Designing a minibinder against ADP-ribose pyrophosphatase

The target is ADP-ribose pyrophosphatase from Anaerolineae, or possibly one domain of it. Its site includes a strand region from Q to I residues, a neighboring strand, a helix and nearby loops.

Target sequence: MEEKIVGTTRVYDGKLVKVDKLTVQLPDEAIALREVIKHPGAVAIVPLDEDQNVLMVRQFRIAAQRQLLEIPAGTLEPNEEPDLAAVREMREETGYQPQQIQHIGGVYPAPGYTTEYIHLYYATDLVESPLEQDSDEFIDLVRMPLSQAIDMVADGQIDDGKTIAGLLRVARMLGR

Starting binder sequence: MTIEMKMNDEELEELKELMLEKVGQKLKIRSNGLPSIFVFNYEGAKYLLRIQDKGEYYDVKLILIERN

This is the structural model for those sequences.
């Protein structure tokens, strides 16, 4: 049972997100309004080094009003291939380039109100190949055993959605 | 520069051998239908090689990332 879009009004046009009001026809032909946040999409990467440590980042998230422990991630640039974005974001946020990357699907973080879709990757064979970060980005690199990160997910100490999804998918892939 | 092609099993095995010989990189491709991606340097340039098992063939894409 689908909803059909019969009208669209752009009500906010921001630098990152845009907000539309959609007029939709419901399956019973009634009309409803939907508020949708348009987002360009993102990539997130679970990078594992040779010692089975995952490289994560700690950064302040204004929407959560605290620092979160996250896998490296970033918004797609216009017309950017997600695979290339994954390499770029790894270099920008961790200073490492993965030599091997596996696409492991994706996740909708909040499909009830945003189009954001996050492409997830598992990355290995990390070599130093940094890119400079923007001057307004303050990101701390954190290495920890993958098993510890998974325990932190299970204990609720990691609560970033894409990070949970990525870590658990990689754990399952590796038989953990 | 982007090169795209479809490969059968035999062509893929030839590509794996070439990558090991010329680049020293072993291509491990998962059969779950999602892309496997390899980043490598060759003759002064950095490349991304994307391989996706489509069942009847492999989609193979080579992208030049940057030149030295």
């Amino acid at each position: 049972m689908e909803e059909k879009i019969v009208g669209t009004t752009r009500v906010y046009d921001g630098k990152l997100v845009k907000v539309d009001k959609l007029t939709v026809q419901l399956p019973d032909e009634a009309i409803a309004l939907r508020e949708v946040i348009k987002h360009p999409g993102a990539v997130a990467i679970v990078p594992l080094d040779e010692d089975q440590n995952v490289l994560m980042v700690r950064q302040f998230r204004i929407a959560a009003q605290r620092q979160l422990l996250e896998i490296p991630a970033g918004t797609l640039e216009p017309n950017e291939e997600p695979d290339l974005a994954a390499v770029r974001e790894m270099r920008e946020e961790t200073g490492y380039q993965p030599q091997q990357i596996q696409h492991i699907g994706g996740v909708y973080p909040a499909p009830g109100y945003t189009t954001e879709y996050i492409h997830l990757y598992y990355a290995t064979d990390l070599v130093e190949s940094p890119l400079e970060q923007d001057s307004d980005e303050f990101i701390d690199l954190v290495r920890m055993p993958l098993s510890q990160a998974i325990d932190m997910v299970a204990d609720g100490q990691i609560d970033d959605g894409k990070t949970i999804a990525g870590l658990l998918r990689v754990a399952r892939m590796l038989g953990r | 520069m982007t090169i795209e092609m479809k490969m059968n099993d035999e062509e893929l095995e030839e590509l794996k051998e070439l990558m090991l010989e010329k680049v020293g990189q072993k291509l491990k491709i998962r059969s779950n239908g999602l892309p496997s991606i390899f980043v490598f340097n060759y003759e002064g340039a950095k490349y991304l090689l994307r391989i996706q098992d489509k069942g009847e063939y492999y989609d193979v894409k080579l992208i030049l990332i940057e030149r030295n």

The binder has 68 residues, so every higher number below belongs to the target. Its second strand pairs with the target's strand at Q99 and I101, its third and fourth strands face the helix bearing D83 and L84, and a loop lies near Q102. All structures and binding changes described here are computational predictions, not observations. Each trial mutates the running best, initially the starting binder.

What happens with I37V, in the binder's second strand? It is predicted to weaken binding. I37 pairs its backbone with target I101 and rests against D83, I101 and Y121. Valine is a methyl group smaller and may fill that space less well, but the mutant's placement is too uncertain to tell.

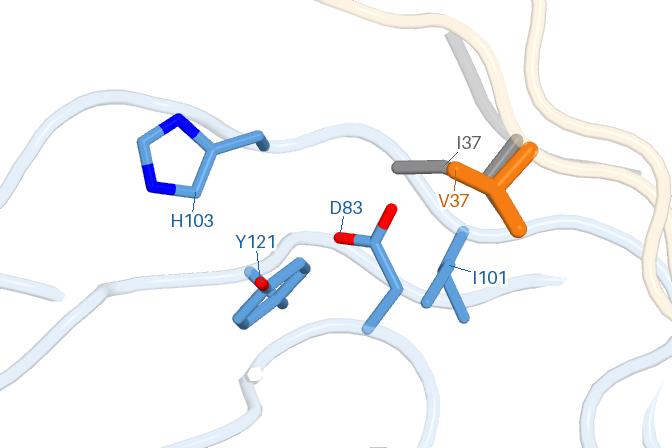
I37V near target D83, I101 and Y121, with the old side chain gray, the new one orange and target residues blue. In every panel, a dashed line is a polar contact in that particular model; a bond that most other predictions lack is treated as absent in the text.

How does V39T+K46L, in the second and third strands, fare? The pair is predicted to strengthen binding and becomes the running best. Threonine keeps valine's branched shape, its contact with target Q97 and its backbone pairing with Q99, while adding hydrogen bonds to Q97 and the P98 backbone and a contact with V87. L46 still leans on Q97 but lacks lysine's hydrogen bond, and binder P35 and S36 lose hydrogen bonds around Q102 and H103. The new hydroxyl plausibly helps, though neither mutation can be credited alone.

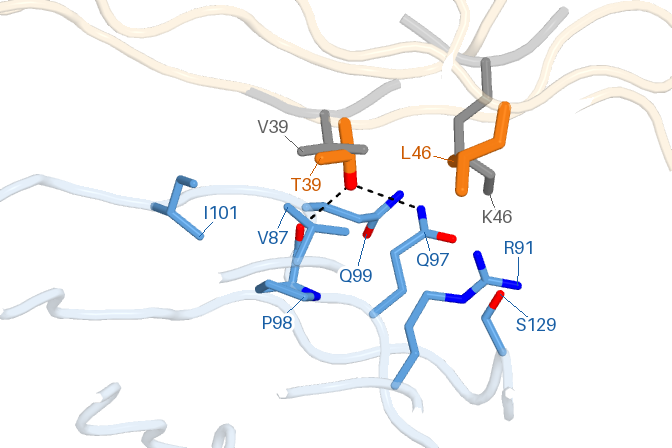
V39T+K46L with target V87, Q97, P98 and Q99.

Does F40Y, further along the second strand, make a difference? Predicted binding is essentially unchanged, and F40 stays. Either ring only grazes target Q97, so the added hydroxyl seems to have little to work with.

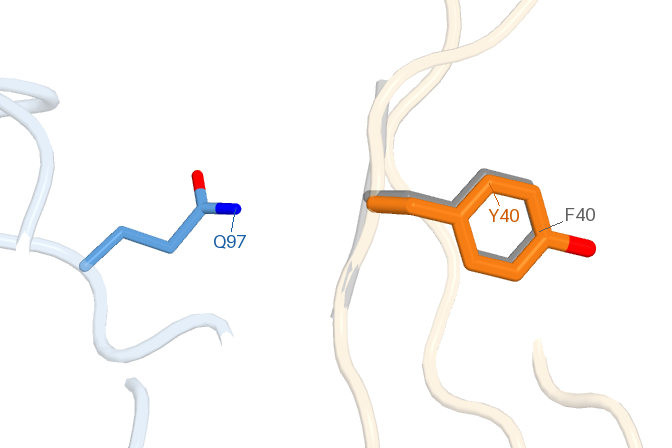
F40Y beside target Q97.

What about R50K, in the third strand? This mutation is predicted to stabilize the complex and is carried forward. Arginine and lysine both form a salt bridge with D83 on the target's helix, so the contacts do not explain the gain.

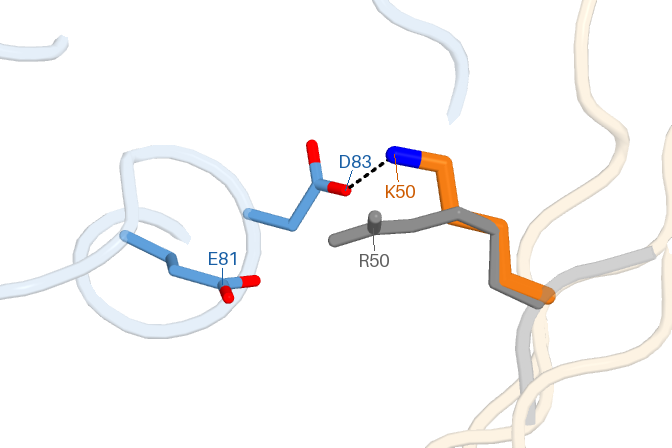
R50K with target E81 and D83.

What does L48T do in the same strand? It is predicted to impair binding severely. Leucine lies against target D83 and L84, whereas threonine reaches only L84. A shorter, more polar side chain probably covers the helix poorly, despite a new hydrogen bond from binder R30 to Q102.

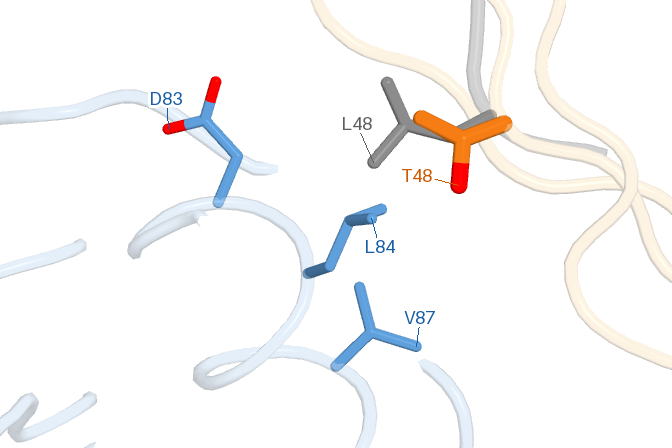
L48T with target D83, L84 and V87.

Where does L46M+E66D, in the third and fourth strands, lead? The predicted stability of the complex hardly moves, and the pair is not kept. Methionine touches target R91 as well as Q97, and aspartate preserves glutamate's salt bridge with R91, while binder T39 no longer presses against Q97. These may be harmless exchanges or effects that cancel.

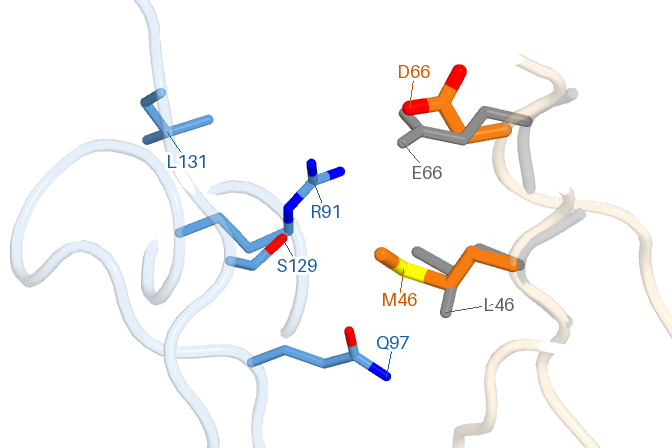
L46M+E66D with target R91 and Q97.

And L46D? A sharp weakening of binding is predicted. Aspartate only brushes target Q97, where leucine lay against it, and binder T39 and I65 lose touch with V87 and L84. Lysine, leucine and methionine all offer Q97 a stretch of hydrocarbon, which a short, charged side chain presumably cannot replace.

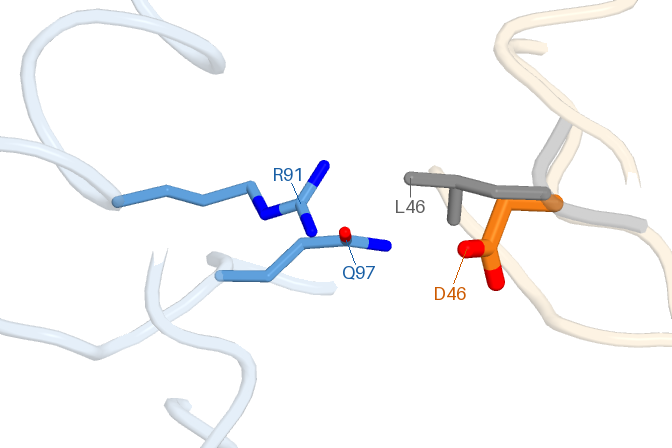
L46D near target R91 and Q97.

How does I37V fare in the current running best? This time predicted binding is about the same, and I37 is retained. Valine keeps the backbone pairing and side-chain contact with target I101 but gives up D83. The same mutation can evidently play out differently once its neighbors change.

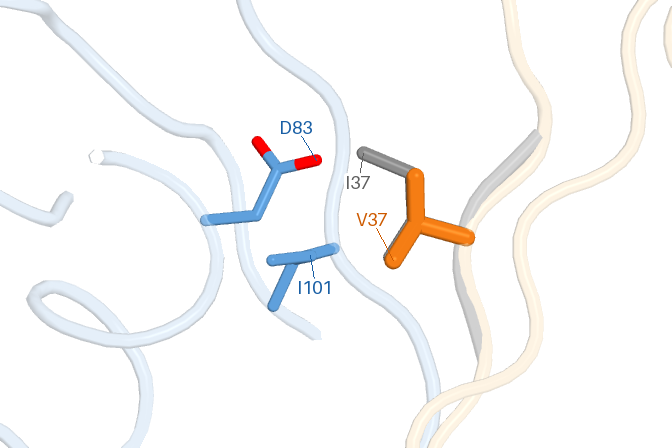
I37V with target D83 and I101.

What comes of S36N, where the second strand leaves the loop? It is predicted to improve binding and joins the running best. Serine had no lasting contact by this stage, and asparagine only skims target Q100, I101 and Q102. More changes in the binder's loop: Q25 loses its hydrogen bond to the Q99 backbone, but K28 gains a backbone hydrogen bond with Q100 and a salt bridge with D125, and R30 settles against Q100. The benefit may therefore be indirect, through the loop's position.

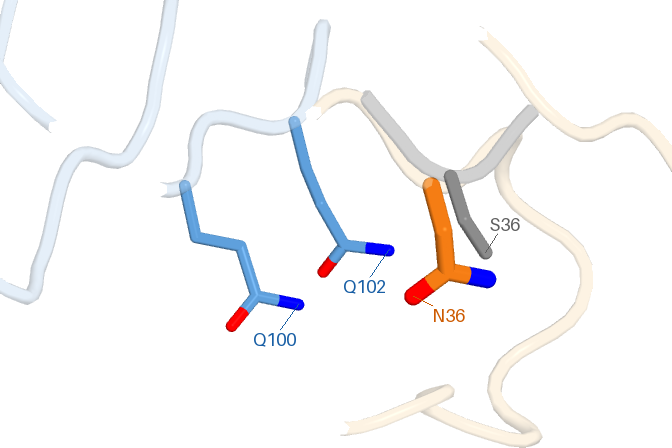
S36N with target Q100 and Q102.

Within that loop, what is the effect of N32S? The complex is predicted to be destabilized. Asparagine hydrogen bonds to target Q102, while the shorter serine finds no steady partner. Binder R30 also comes away from Q100, Q102 and Y122, suggesting that N32 helps hold the loop in place.

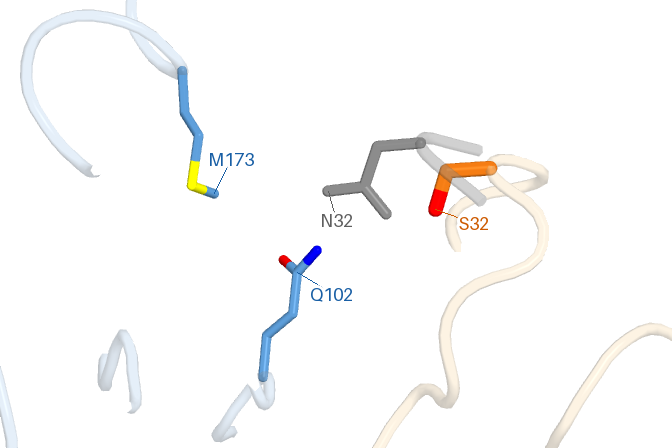
N32S with target Q102 and M173.

How does the loop respond to K28N+R30S? Together they are predicted to weaken binding. N28 lacks lysine's bonds to target Q100 and D125. S30 keeps neither arginine's contacts with Q100, Q102 and Y122 nor its hydrogen bond to T124, and binder N32 and P35 lose their bonds to Q102. Lost reach and charge are likely causes, but the two mutations cannot be separated.

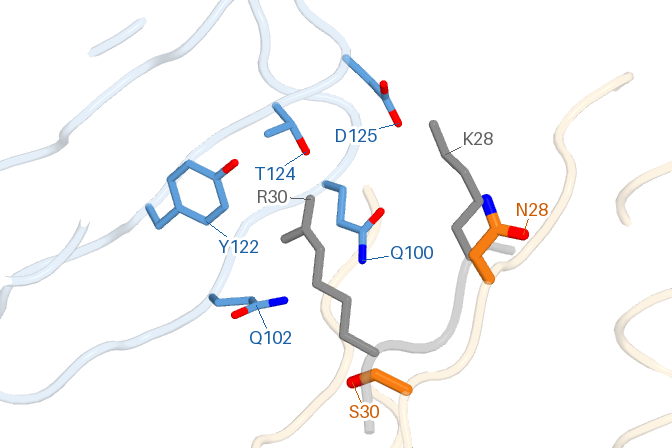
K28N+R30S with target Q100, Q102, Y122, T124 and D125.

Back in the second strand, what does I37Y bring? It is predicted to destabilize the complex greatly. Tyrosine keeps isoleucine's contacts with target D83 and I101, including the backbone pairing. However, binder K28 loses D125, and R30 loses Q100 and Y122. The bulky ring may shift the binder enough to unseat its loop.

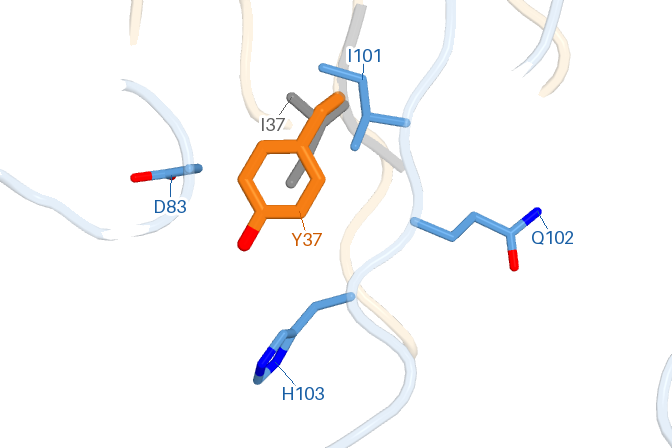
I37Y with target D83, I101, Q102 and H103.

Next door, how does F38Y turn out? Binding is predicted to be impaired. Both rings rest on target Q100, but with tyrosine, binder K28 loses its bonds to Q100 and D125, and R30 leaves Q100. Perhaps the hydroxyl crowds the loop where it approaches that glutamine.

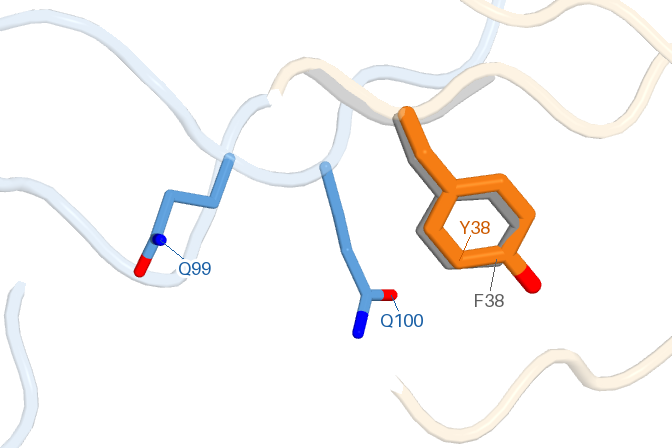
F38Y with target Q99 and Q100.

What happens when I37L swaps isoleucine for its isomer? Binding is predicted to weaken greatly. Leucine keeps the contacts with target D83 and I101 and adds Y121, and binder Q25 regains its bond to Q99, yet K28 and R30 suffer the same losses as with tyrosine. Size alone cannot account for this. Isoleucine and valine branch next to the backbone, a shape that suits strands and may explain why both fare better here than leucine or tyrosine.

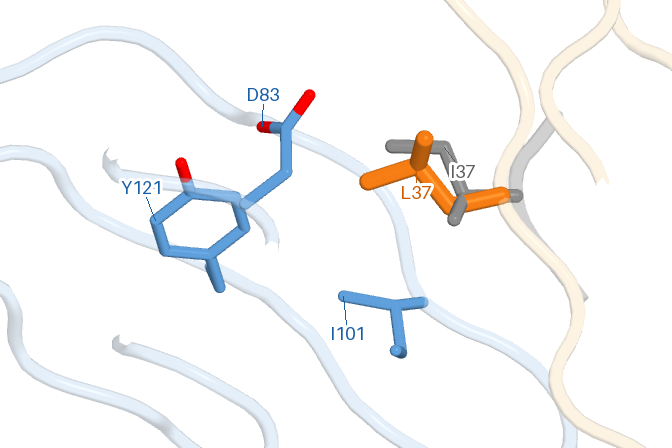
I37L with target D83, I101 and Y121.

What does K50Q do in the third strand? The prediction is a strongly destabilized complex. The salt bridge with target D83 becomes a hydrogen bond, while binder K28 loses D125 and R30 slips off Q100 and Q102. Since arginine and lysine both pair with D83, positive charge appears to matter here.

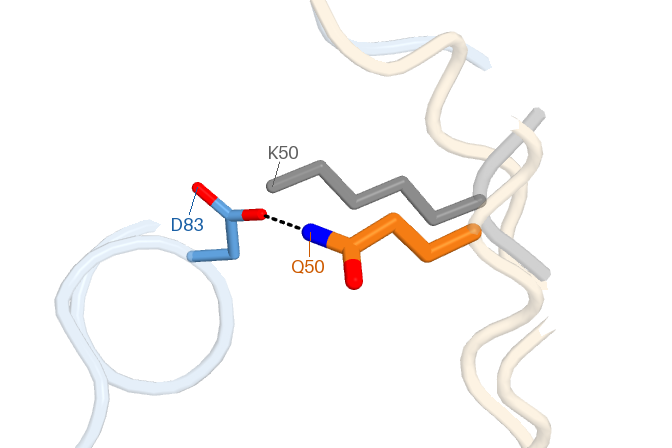
K50Q with target D83.

How does K28D+R30Q play out in the loop? It is predicted to impair binding. D28 merely grazes target Q100 and has the wrong charge for D125. Q30 only brushes Q100 and Q102, without arginine's hold on Y122 and T124, and binder P35 loses its backbone bond to Q102. This again suggests that long, positive side chains suit the loop, without showing which matters more.

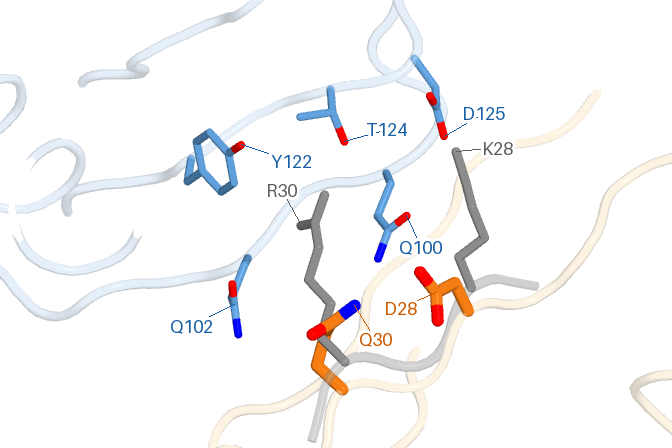
K28D+R30Q with target Q100, Q102, Y122, T124 and D125.

What about K28N+T39Y, spanning the loop and second strand? The pair is predicted to weaken binding drastically, and the model cannot place the binder reliably, so the new contacts are unknown. Asparagine removes the charge that paired with target D125, and tyrosine may be too large for threonine's place among V87, Q97 and P98. Either could contribute.

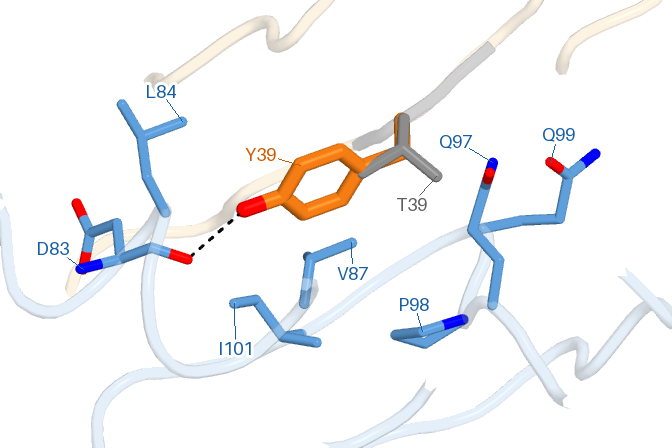
T39Y with target V87, Q97, P98 and Q99.

The overall best design carries S36N+V39T+K46L+R50K. It is predicted to bind far more strongly than the starting binder, and its interface is modelled with confidence.

Final binder sequence: MTIEMKMNDEELEELKELMLEKVGQKLKIRSNGLPNIFTFNYEGALYLLKIQDKGEYYDVKLILIERN

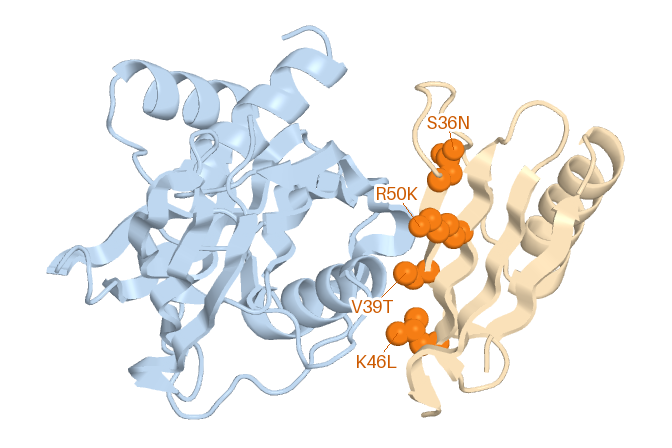
The final complex, with the target pale blue, the binder pale orange and side chains that differ from the start as orange spheres.

For this target, the predictions favor a binder strand paired with Q99 and I101, with isoleucine at 37, phenylalanine at 38 and threonine at 39, the last introduced alongside leucine at 46 against Q97. Facing the target's helix, they favor leucine at 48 and a positive residue at 50 for D83, preferably lysine. Binder I63 and I65 cover L84 and an acidic residue at 66 pairs with R91, though these were tested little or not at all. In and beside the loop, they favor K28 for target D125, R30 across Q100, Q102 and Y122, N32 for Q102, and N36, apparently as support. They disfavor leucine or tyrosine at 37, tyrosine at 38, aspartate at 46, threonine at 48, serine at 32, and losing the positive charge at 50 or at 28 and 30 together.